The binder in this run covered a largely hydrophobic surface on a bacterial type IV restriction endonuclease Mrr domain-containing protein: a helix, the loop after it and an exposed strand, flanked by two more helices. All structures and effects on binding were computed, and none was measured by experiment.

Target: MANPSRDKGTRMETTAKRYLQASGWPQADRQPLRGDRDQGDLVVSRIPLIIAEVKYRDHAFSDAQLGRWLEETEREAVHAGADLGVLIVARKGVRVENWDAVMAANDWMLLLSGDEVLPTDAPWALRASLADWSRMALAWVEGLT

Starting design, a 77-residue minibinder: ELTIEEAIDNFRRTYDRHHGHHHHHRHRRHHRRHHVEGVTLYVPPGTPEDDVDAFVELLKALLGPDVDVRVVVLPPR

Modelled complex:
């Protein structure tokens, strides 16, 4: 059975971690397993608790796949007790600052305005660059203090 | 009970009252730092156009009037 190593996923997680460490999250770290990895791949911040899920694909992925990854990320954030969960989508040949960051639209509204705007169960989402997400999340975290 | 458009409109009125005071904005003529060139908004199939338009307008208010907002239908889970 051809079984590509999970090494690509681990390298993508490490790349995202190092970018976050360099871009304002010095305590970003890989999430320890709790037997089934249901709390995300990375801890971006501990207070507030922000977790990230990192996905990688060599090929273009469908909007349905993105939706499933976001749902997984949201479940993992709930299991972690996180204040936010972000889906990071790594892409081959793309610098890490330009990878995708995806969250529910209300989570983006929290970062941008301090309040959720849409009904709690609205299934809207936004995608922006990882660099833009990091900058906006840092501004939000700094506003909490 | 509120539509999404109505919820957005309510938020904007409240947000403008607390954060969007014009006298404050005159003092802040210096360029804001939110230079987001593009984002993608994912909405479910059948989302009313008025709801999407209201949210896109809100995003431009928060991210800058020049932000490119692409709207994509995201299939249900």
């Amino acid at each position: 059975m051809a079984n590509p190593s999970r090494d690509k996923g681990t390298r993508m997680e490490t790349t995202a971690k190092r970018y976050l460490q360099a871009s304002g999250w010095p305590q970003a770290d890989r999430q320890p397993l709790r037997g089934d990895r249901d709390q995300g791949d990375l801890v971006v911040s501990r207070i507030p608790l922000i977790i990230a899920e990192v996905k990688y694909r060599d090929h273009a992925f469908s909007d349905a796949q993105l939706g499933r990854w976001l749902e997984e990320t949201e479940r993992e954030a709930v299991h972690a007790g996180a204040d936010l969960g972000v889906l990071i989508v790594a892409r081959k040949g793309v610098r890490v600052e330009n990878w995708d960051a995806v969250m529910a639209a209300n989570d983006w509204m929290l970062l941008l305005s301090g309040d959720e705007v849409l009904p709690t169960d609205a299934p809207w989402a936004l995608r922006a660059s990882l660099a833009d997400w990091s900058r906006m999340a840092l501004a939000w975290v700094e506003g909490l203090t | 009970e509120l539509t999404i458009e109505e919820a957005i409109d309510n938020f904007r009125r409240t947000y403008d009252r607390h954060h969007g005071h014009h006298h404050h904005h005159r003092h802040r003529r210096h360029h804001r730092r939110h230079h987001v060139e593009g984002v993608t908004l994912y909405v479910p199939p059948g989302t009313p156009e008025d709801d999407v338009d209201a949210f896109v307008e809100l995003l431009k208010a928060l991210l800058g009037p020049d932000v490119d907002v692409r709207v994509v239908v995201l299939p249900p889970r």

The binder's first strand paired with the target's at Ala125 and Arg127, while its two helices lay over the target's Met109, Val117 and Trp124. Each variant was made from the incumbent, the best design so far, and compared with it. Below, mutated residues are always the binder's, and the residues they contact are the target's.

## Variant 1: positions 11, 42 and 62

The mutations were Phe11 to His, Tyr42 to Ile and Leu62 to Met. Phe11 had rested on Met109, Ser113 and Val117, Tyr42 on Leu66, Ala125 and Arg127, and Leu62 on Met109. Predicted binding was severely impaired.

The binder shifted. Met62 added Leu112, but His11 only grazed Val117, and Ile42 lost the tyrosine's packing and hydrogen bond with Arg127. Giving up two well-placed rings probably outweighed the gain.

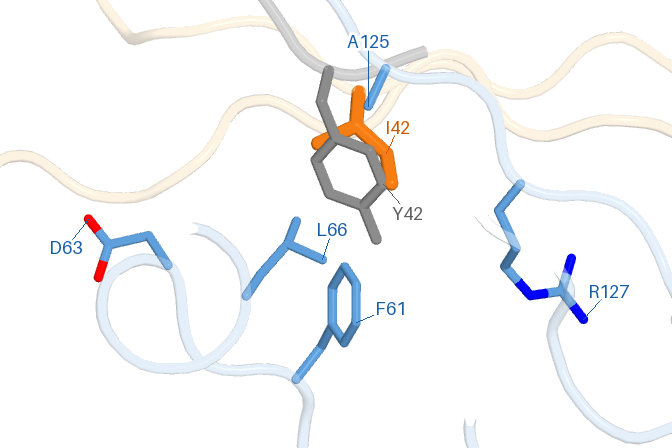
Tyr42 to Ile near the target's Leu66, Ala125 and Arg127, with the old side chain gray, the new one orange and target residues blue. In every panel, a dashed line is a polar contact in that particular model; the text follows the consensus of the predictions, so the two can differ.

## Variant 2: positions 33, 55 and 62

Next came Arg33 to Asn, Phe55 to Pro and Leu62 to Val. Arg33 had brushed Arg135, Phe55 had nestled among Ala105, Met109, Leu118 and Trp124, and Leu62 had touched Met109. Binding was expected to be far weaker than the incumbent's.

The binder moved, Asn33 and Pro55 made no lasting contact, and Val62 switched to Leu112. Proline is the main suspect, since it removed a large hydrophobic side chain and tends to disrupt helices.

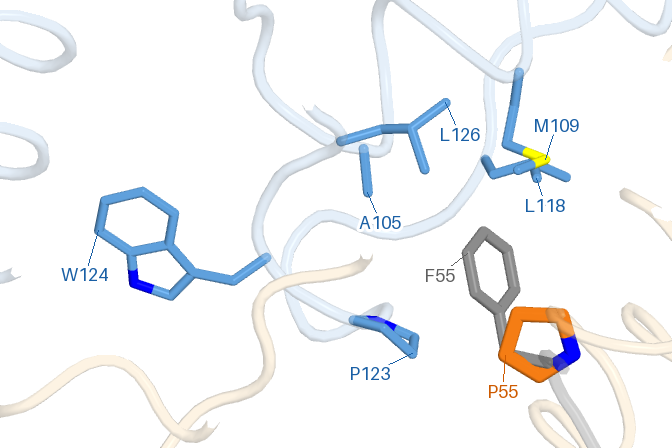
Phe55 to Pro near the target's Ala105, Met109, Leu118 and Trp124.

## Variant 3: positions 42, 63 and 74

This variant combined Tyr42 to Phe, Leu63 to Gly and Leu74 to Tyr. Tyr42 had hydrogen-bonded to Arg127, Leu63 had touched Leu112, and Leu74 had lain on Asp63 and Gly67. The set was predicted to reduce affinity.

Phe42 kept its packing but had no hydroxyl for Arg127, and Gly63 lost contact. Tyr74 left Gly67 and bonded to the Pro123 backbone, apparently too little compensation.

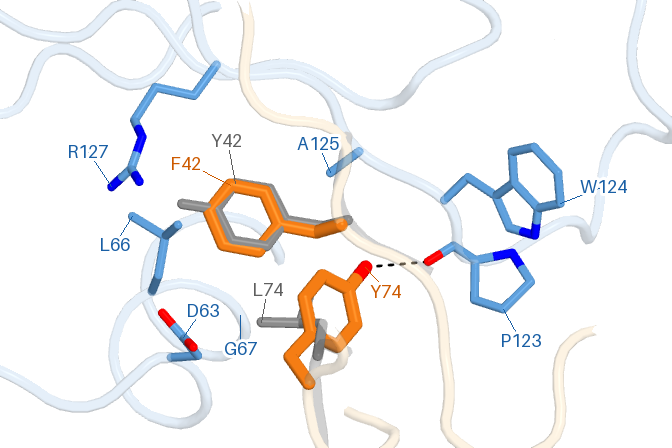
Tyr42 to Phe and Leu74 to Tyr, with the target's Asp63, Pro123 and Arg127.

## Variant 4: positions 11, 15 and 40

Here the changes were Phe11 to Leu, Tyr15 to Phe and Thr40 to Arg. Phe11 had covered Met109, Ser113 and Val117, Tyr15 had touched Ser113, and Thr40 had hydrogen-bonded to Arg127. The model made this much the weaker binder.

Leu11 barely reached the target and Phe15 lost contact. Arg40 kept the backbone pairing but replaced a side-chain hydrogen bond with a likely repulsive positive charge beside Arg127.

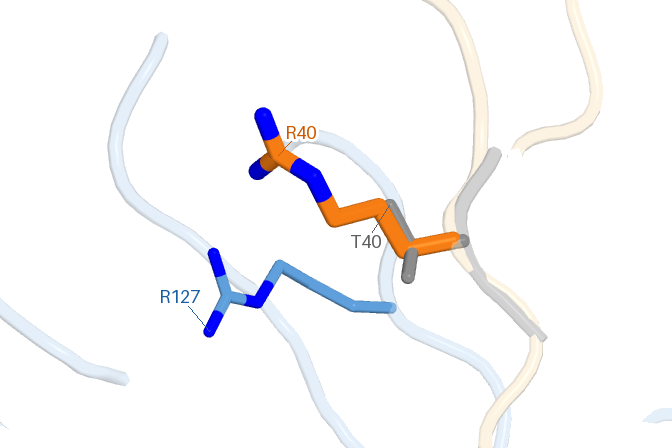
Thr40 to Arg beside the target's Arg127.

## Variant 5: positions 7, 40 and 75

The mutations were Ala7 to Gly, Thr40 to Ser and Pro75 to Ile. Ala7 had skimmed Val117, Thr40 had gripped Arg127, and Pro75 had sat on Asp63 and Ala64. Together they sharply reduced predicted binding.

Gly7 still skimmed Val117, and Ile75 only brushed Ala64. Ser40 retained just the backbone bond to Arg127, despite its hydroxyl. Threonine's branched shape suits strands and may have held that hydroxyl in position.

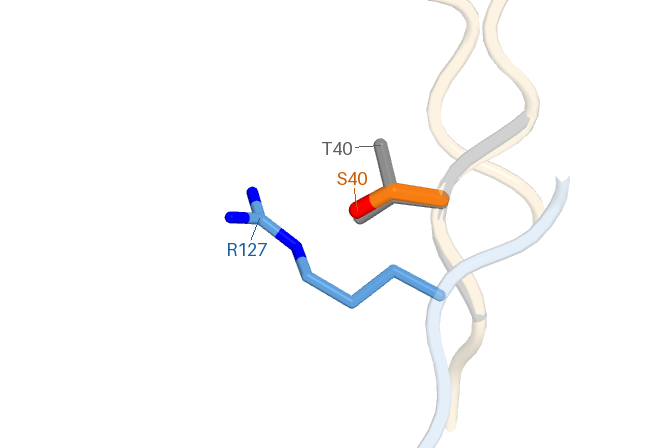
Thr40 to Ser beside the target's Arg127.

## Variant 6: positions 34, 36 and 43

This round brought His34 to Phe, Val36 to Ile and Val43 to Ile. His34 had no stable partner, Val36 had touched Asp132 and Met136, and Val43 had met Trp124. With these applied, predicted binding went up, and all three were carried forward in a new incumbent.

Phe34 settled onto Leu112, Met136 and Ala139, while Ile36 kept Asp132 and Ile43 kept Trp124. The binder shifted, bringing its Phe11 onto Leu118 and Trp124. Covering a hydrophobic patch with Phe34 is a plausible explanation, though that mutation was never tested alone.

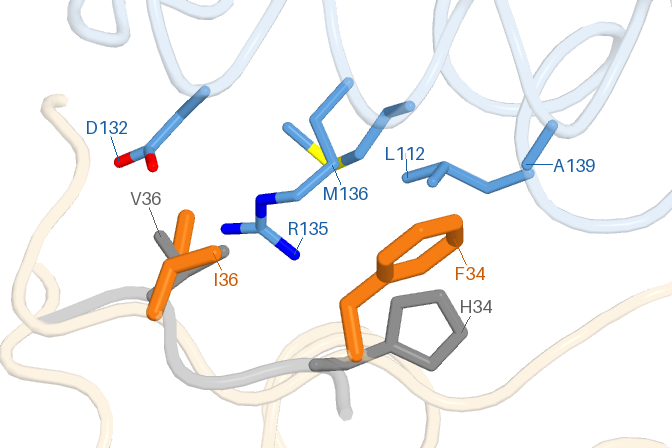
His34 to Phe and Val36 to Ile, with the target's Leu112, Asp132, Met136 and Ala139.

## Variant 7: positions 8, 39 and 59

The substitutions were Ile8 to Phe, Val39 to Ile and Leu59 to Phe. Ile8 had leaned on Val117, and the other two on Leu126. Modelled binding was badly impaired.

Ile39 kept Leu126, Phe59 added Met109 and Leu112, and Phe8 moved to Met109. However, the binder's Phe11, Arg12 and Tyr15 lost contacts along the target's loop. The extra bulk may have pushed the first helix out of place.

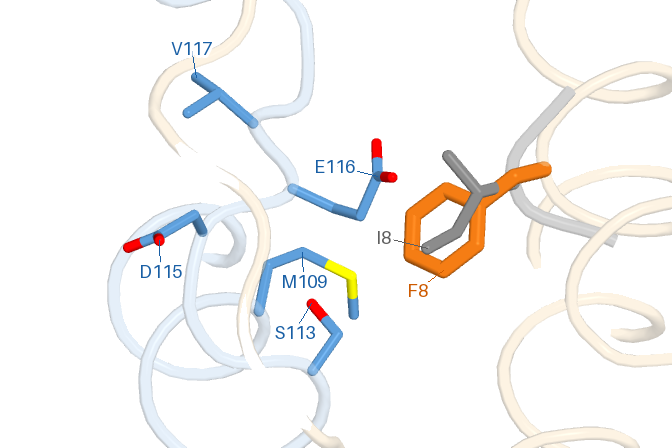
Ile8 to Phe near the target's Met109 and Val117.

## Variant 8: positions 26, 62 and 77

Next were Arg26 to Tyr, Leu62 to Gln and Arg77 to Tyr. Arg26 had grazed Gly114 and Asp115, Leu62 had touched Met109 and Leu112, and Arg77 had formed a salt bridge with Glu71. Expected binding was on par with the incumbent's, which stayed.

Tyr26 lay against Asp115, Gln62 hydrogen-bonded to Ser113 and the Leu112 backbone, and Tyr77 spread over Gly67, Arg68 and Glu71. These gains perhaps offset losing the salt bridge and the Met109 contact.

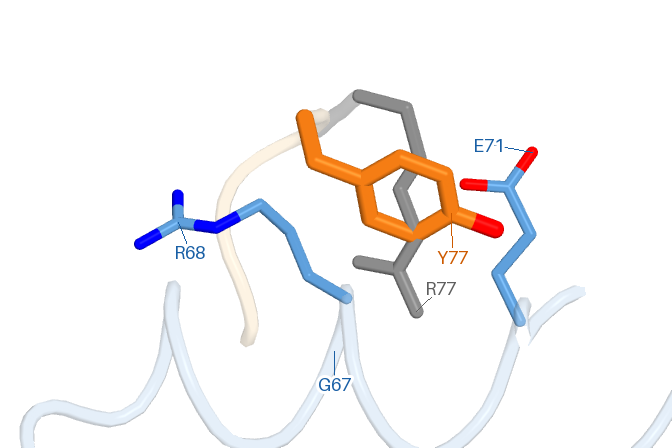
Arg77 to Tyr beside the target's Gly67, Arg68 and Glu71.

## Variant 9: positions 15, 31 and 42

This variant carried Tyr15 to Ile, His31 to Thr and Tyr42 to Leu. Tyr15 had covered Leu118 and Pro119, His31 had touched Ser113, and Tyr42 had spanned Leu66, Ala125 and Arg127. Affinity was predicted to fall.

The binder shifted, Ile15 lost contact, Thr31 barely touched, and Leu42 held only Ala125. The smaller side chains seemed to lack the rings' reach, and Leu42, like Ile and Phe before it, could not offer Arg127 a hydroxyl.

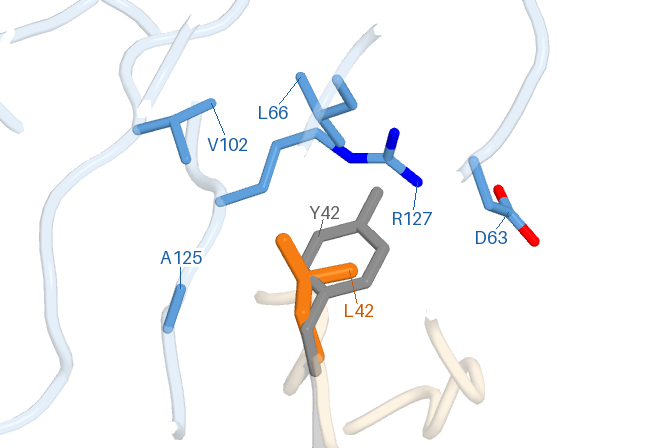
Tyr42 to Leu near the target's Leu66, Ala125 and Arg127.

## Variant 10: positions 12, 28 and 31

The mutations were Arg12 to Gln, Arg28 to His and His31 to Tyr. Arg12 had bonded to the Glu116 backbone, Arg28 had skimmed Ser113 through Asp115, and His31 had rested on Ser113. This was the stronger binder in the prediction, and it became the incumbent with all three changes.

Gln12 bonded to the Val117 backbone, His28 grazed Asp115, and Tyr31 stayed on Ser113. The gain may have been indirect: the binder's unchanged Arg26 now formed a salt bridge with Asp115, and its His23 reached Pro119.

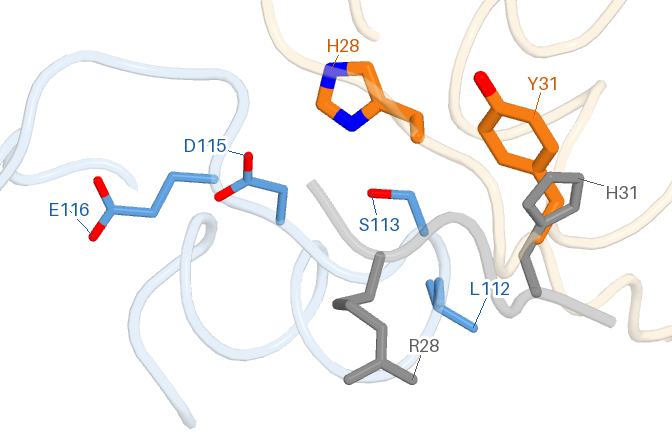
His31 to Tyr and Arg28 to His, with the target's Ser113 and Asp115.

## Variant 11: positions 8, 11 and 75

Then came Ile8 to Asn, Phe11 to Glu and Pro75 to Ser. Ile8 had touched Val117, Phe11 had covered Val117, Leu118 and Trp124, and Pro75 had met Asp63 and Ala64. The trio greatly reduced computed binding.

Ser75 kept only Ala64. Asn8 and Glu11 lost contact, and the binder's Gln12 and Tyr15 also let go of the target's loop. Polar and charged groups were probably a poor match for this greasy surface.

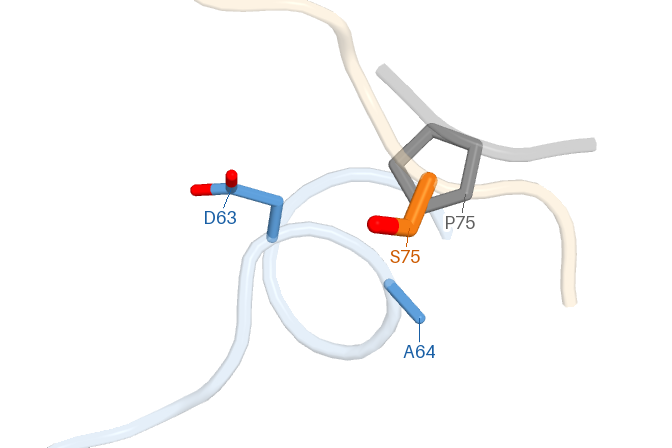
Pro75 to Ser beside the target's Asp63 and Ala64.

## Variant 12: positions 31, 75 and 77

This set comprised Tyr31 to Leu, Pro75 to Ser and Arg77 to Asn. Tyr31 had rested on Ser113, Pro75 on Asp63 and Ala64, and Arg77 had paired with Glu71. Once they were applied, predicted binding went down.

Leu31 lost contact, while Ser75 and Asn77 only skimmed the surface. Unlike the earlier Tyr77, short, neutral asparagine offered no packing to replace the salt bridge, which may have loosened the tail.

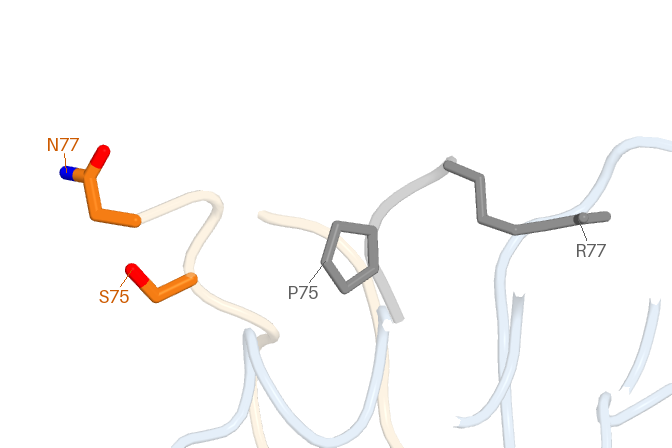
Arg77 to Asn and Pro75 to Ser, with the old binder overlaid on the new pose and no target residue near enough to draw.

## Variant 13: positions 28, 36 and 62

The changes were His28 to Gln, Ile36 to Asp and Leu62 to Asn. His28 had grazed Asp115, Ile36 had touched Asp132 and Met136, and Leu62 had met Met109 and Leu112. Predicted binding was heavily impaired.

The binder shifted, Gln28 and Asp36 lost contact, and Asn62 kept only Leu112, without the hydrogen bonds that the longer glutamine had made. Asp36 may also have been repelled by Asp132.

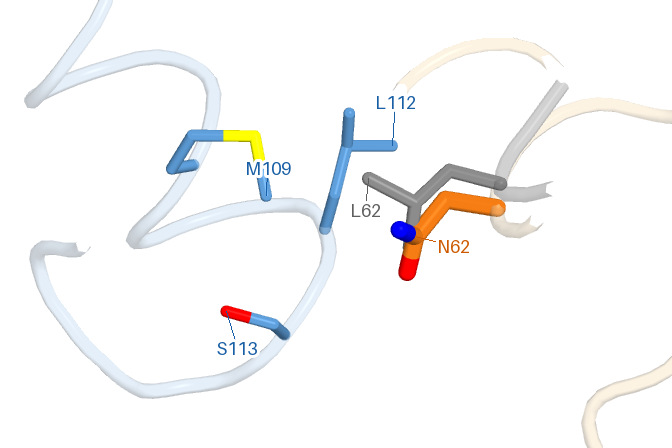
Leu62 to Asn near the target's Met109, Leu112 and Ser113.

## Variant 14: positions 34, 43 and 74

Here the mutations were Phe34 to Arg, Ile43 to Gln and Leu74 to Ala. Phe34 had lain across Leu112, Arg135, Met136 and Ala139, Ile43 on Trp124, and Leu74 on Asp63 and Gly67. Binding was expected to be much weaker than the incumbent's.

The binder moved. Gln43 still touched Trp124, but Ala74 barely reached Asp63 and Arg34 found no stable partner. A positive charge likely suited neither the hydrophobic patch nor nearby Arg135.

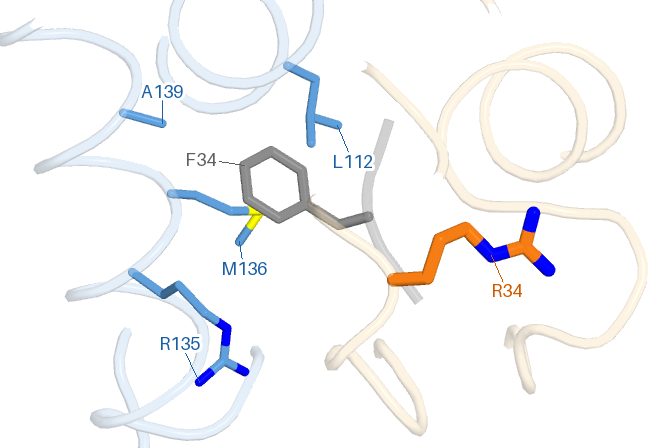
Phe34 to Arg near the target's Leu112, Arg135, Met136 and Ala139.

## Variant 15: positions 47, 62 and 72

This variant joined Thr47 to Glu, Leu62 to His and Val72 to Ile. Thr47 had touched Trp124, Leu62 had met Met109 and Leu112, and Val72 had brushed Asp63. The combination was predicted to preserve affinity, and the incumbent stayed.

Glu47 and Ile72 kept their predecessors' contacts, while His62 traded Met109 for Ser113. Position 62 seemed to lie where hydrophobic surface met polar, which could explain its tolerance of both His and Gln.

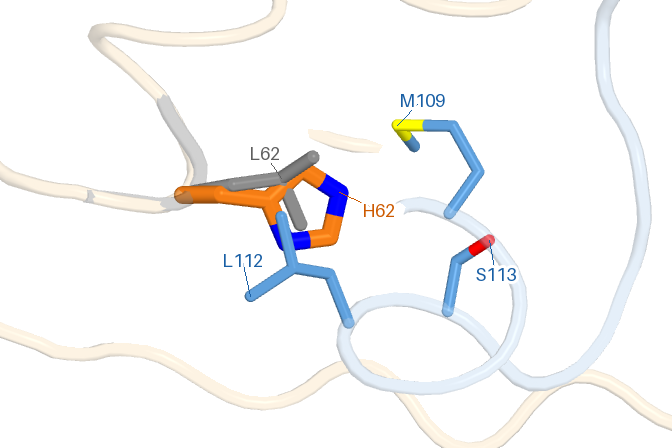
Leu62 to His near the target's Met109, Leu112 and Ser113.

## Variant 16: positions 26, 39 and 59

The mutations were Arg26 to Lys, Val39 to Pro and Leu59 to Val. Arg26 had formed a salt bridge with Asp115, Val39 had skimmed Leu126 through Ala128, and Leu59 had rested on Leu126. The result was modelled as by far the weaker binder.

Lys26 lost the salt bridge despite keeping the charge, and Val59 fell short of Leu126. Pro39 still skimmed the target's strand, but proline may have strained the binder's own.

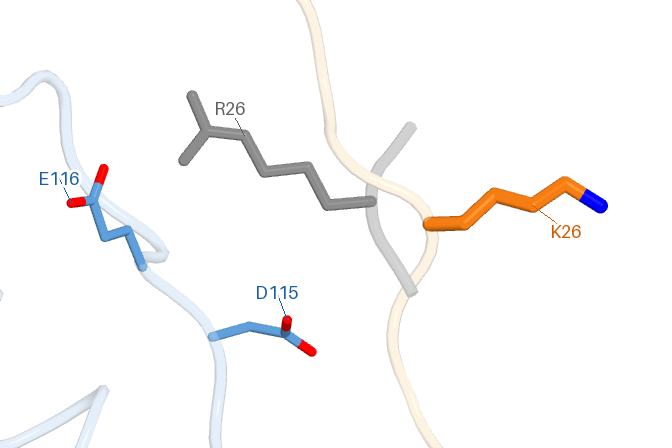
Arg26 to Lys near the target's Asp115 and Glu116.

## What the target wants

The best design was variant 10, with a confidently modelled interface and better predicted binding than the start. It carried Arg12 to Gln, Arg28 to His, His31 to Tyr, His34 to Phe, Val36 to Ile and Val43 to Ile.

Final design: ELTIEEAIDNFQRTYDRHHGHHHHHRHHRHYRRFHIEGVTLYIPPGTPEDDVDAFVELLKALLGPDVDVRVVVLPPR

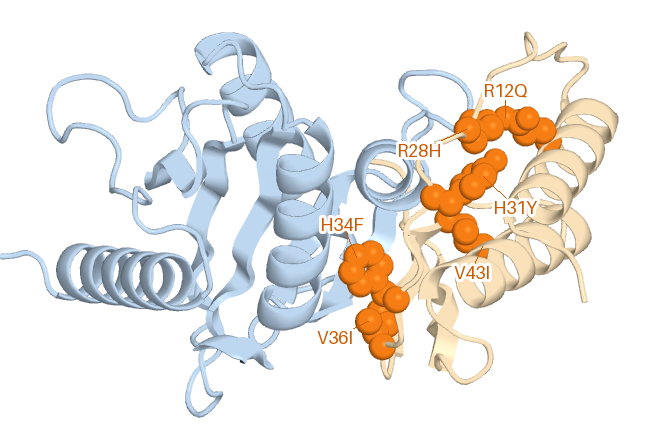
The final complex, with the target pale blue, the binder pale orange and side chains that differ from the start as orange spheres.

Mutations always came in threes, so preferences at single positions are inferences. The predictions favored a binder strand paired with the target's Ala125 and Arg127, with Thr40 and Tyr42 each offering Arg127 a hydroxyl. Around it they favored aromatic rings on hydrophobic surface: the binder's Phe11 and Tyr15 over the target's Val117 to Pro119, Phe55 on Met109 and Trp124, and Phe34 on Leu112 and Met136.

Medium-sized aliphatic side chains suited binder positions 8, 36, 59, 63 and 74, while position 62 accepted Leu, Gln or His. At the edges, the favored design placed Tyr31 on the target's Ser113, Pro75 on Asp63 and Ala64, and Arg26 and Arg77 opposite Asp115 and Glu71.

The predictions argued against shrinking the aromatic anchors, adding bulk at positions 8 and 59 together, or putting proline in the binder's second helix or pairing strand. They also disfavored charges on the hydrophobic patches and like charges beside the target's Arg127, Asp132 or Arg135.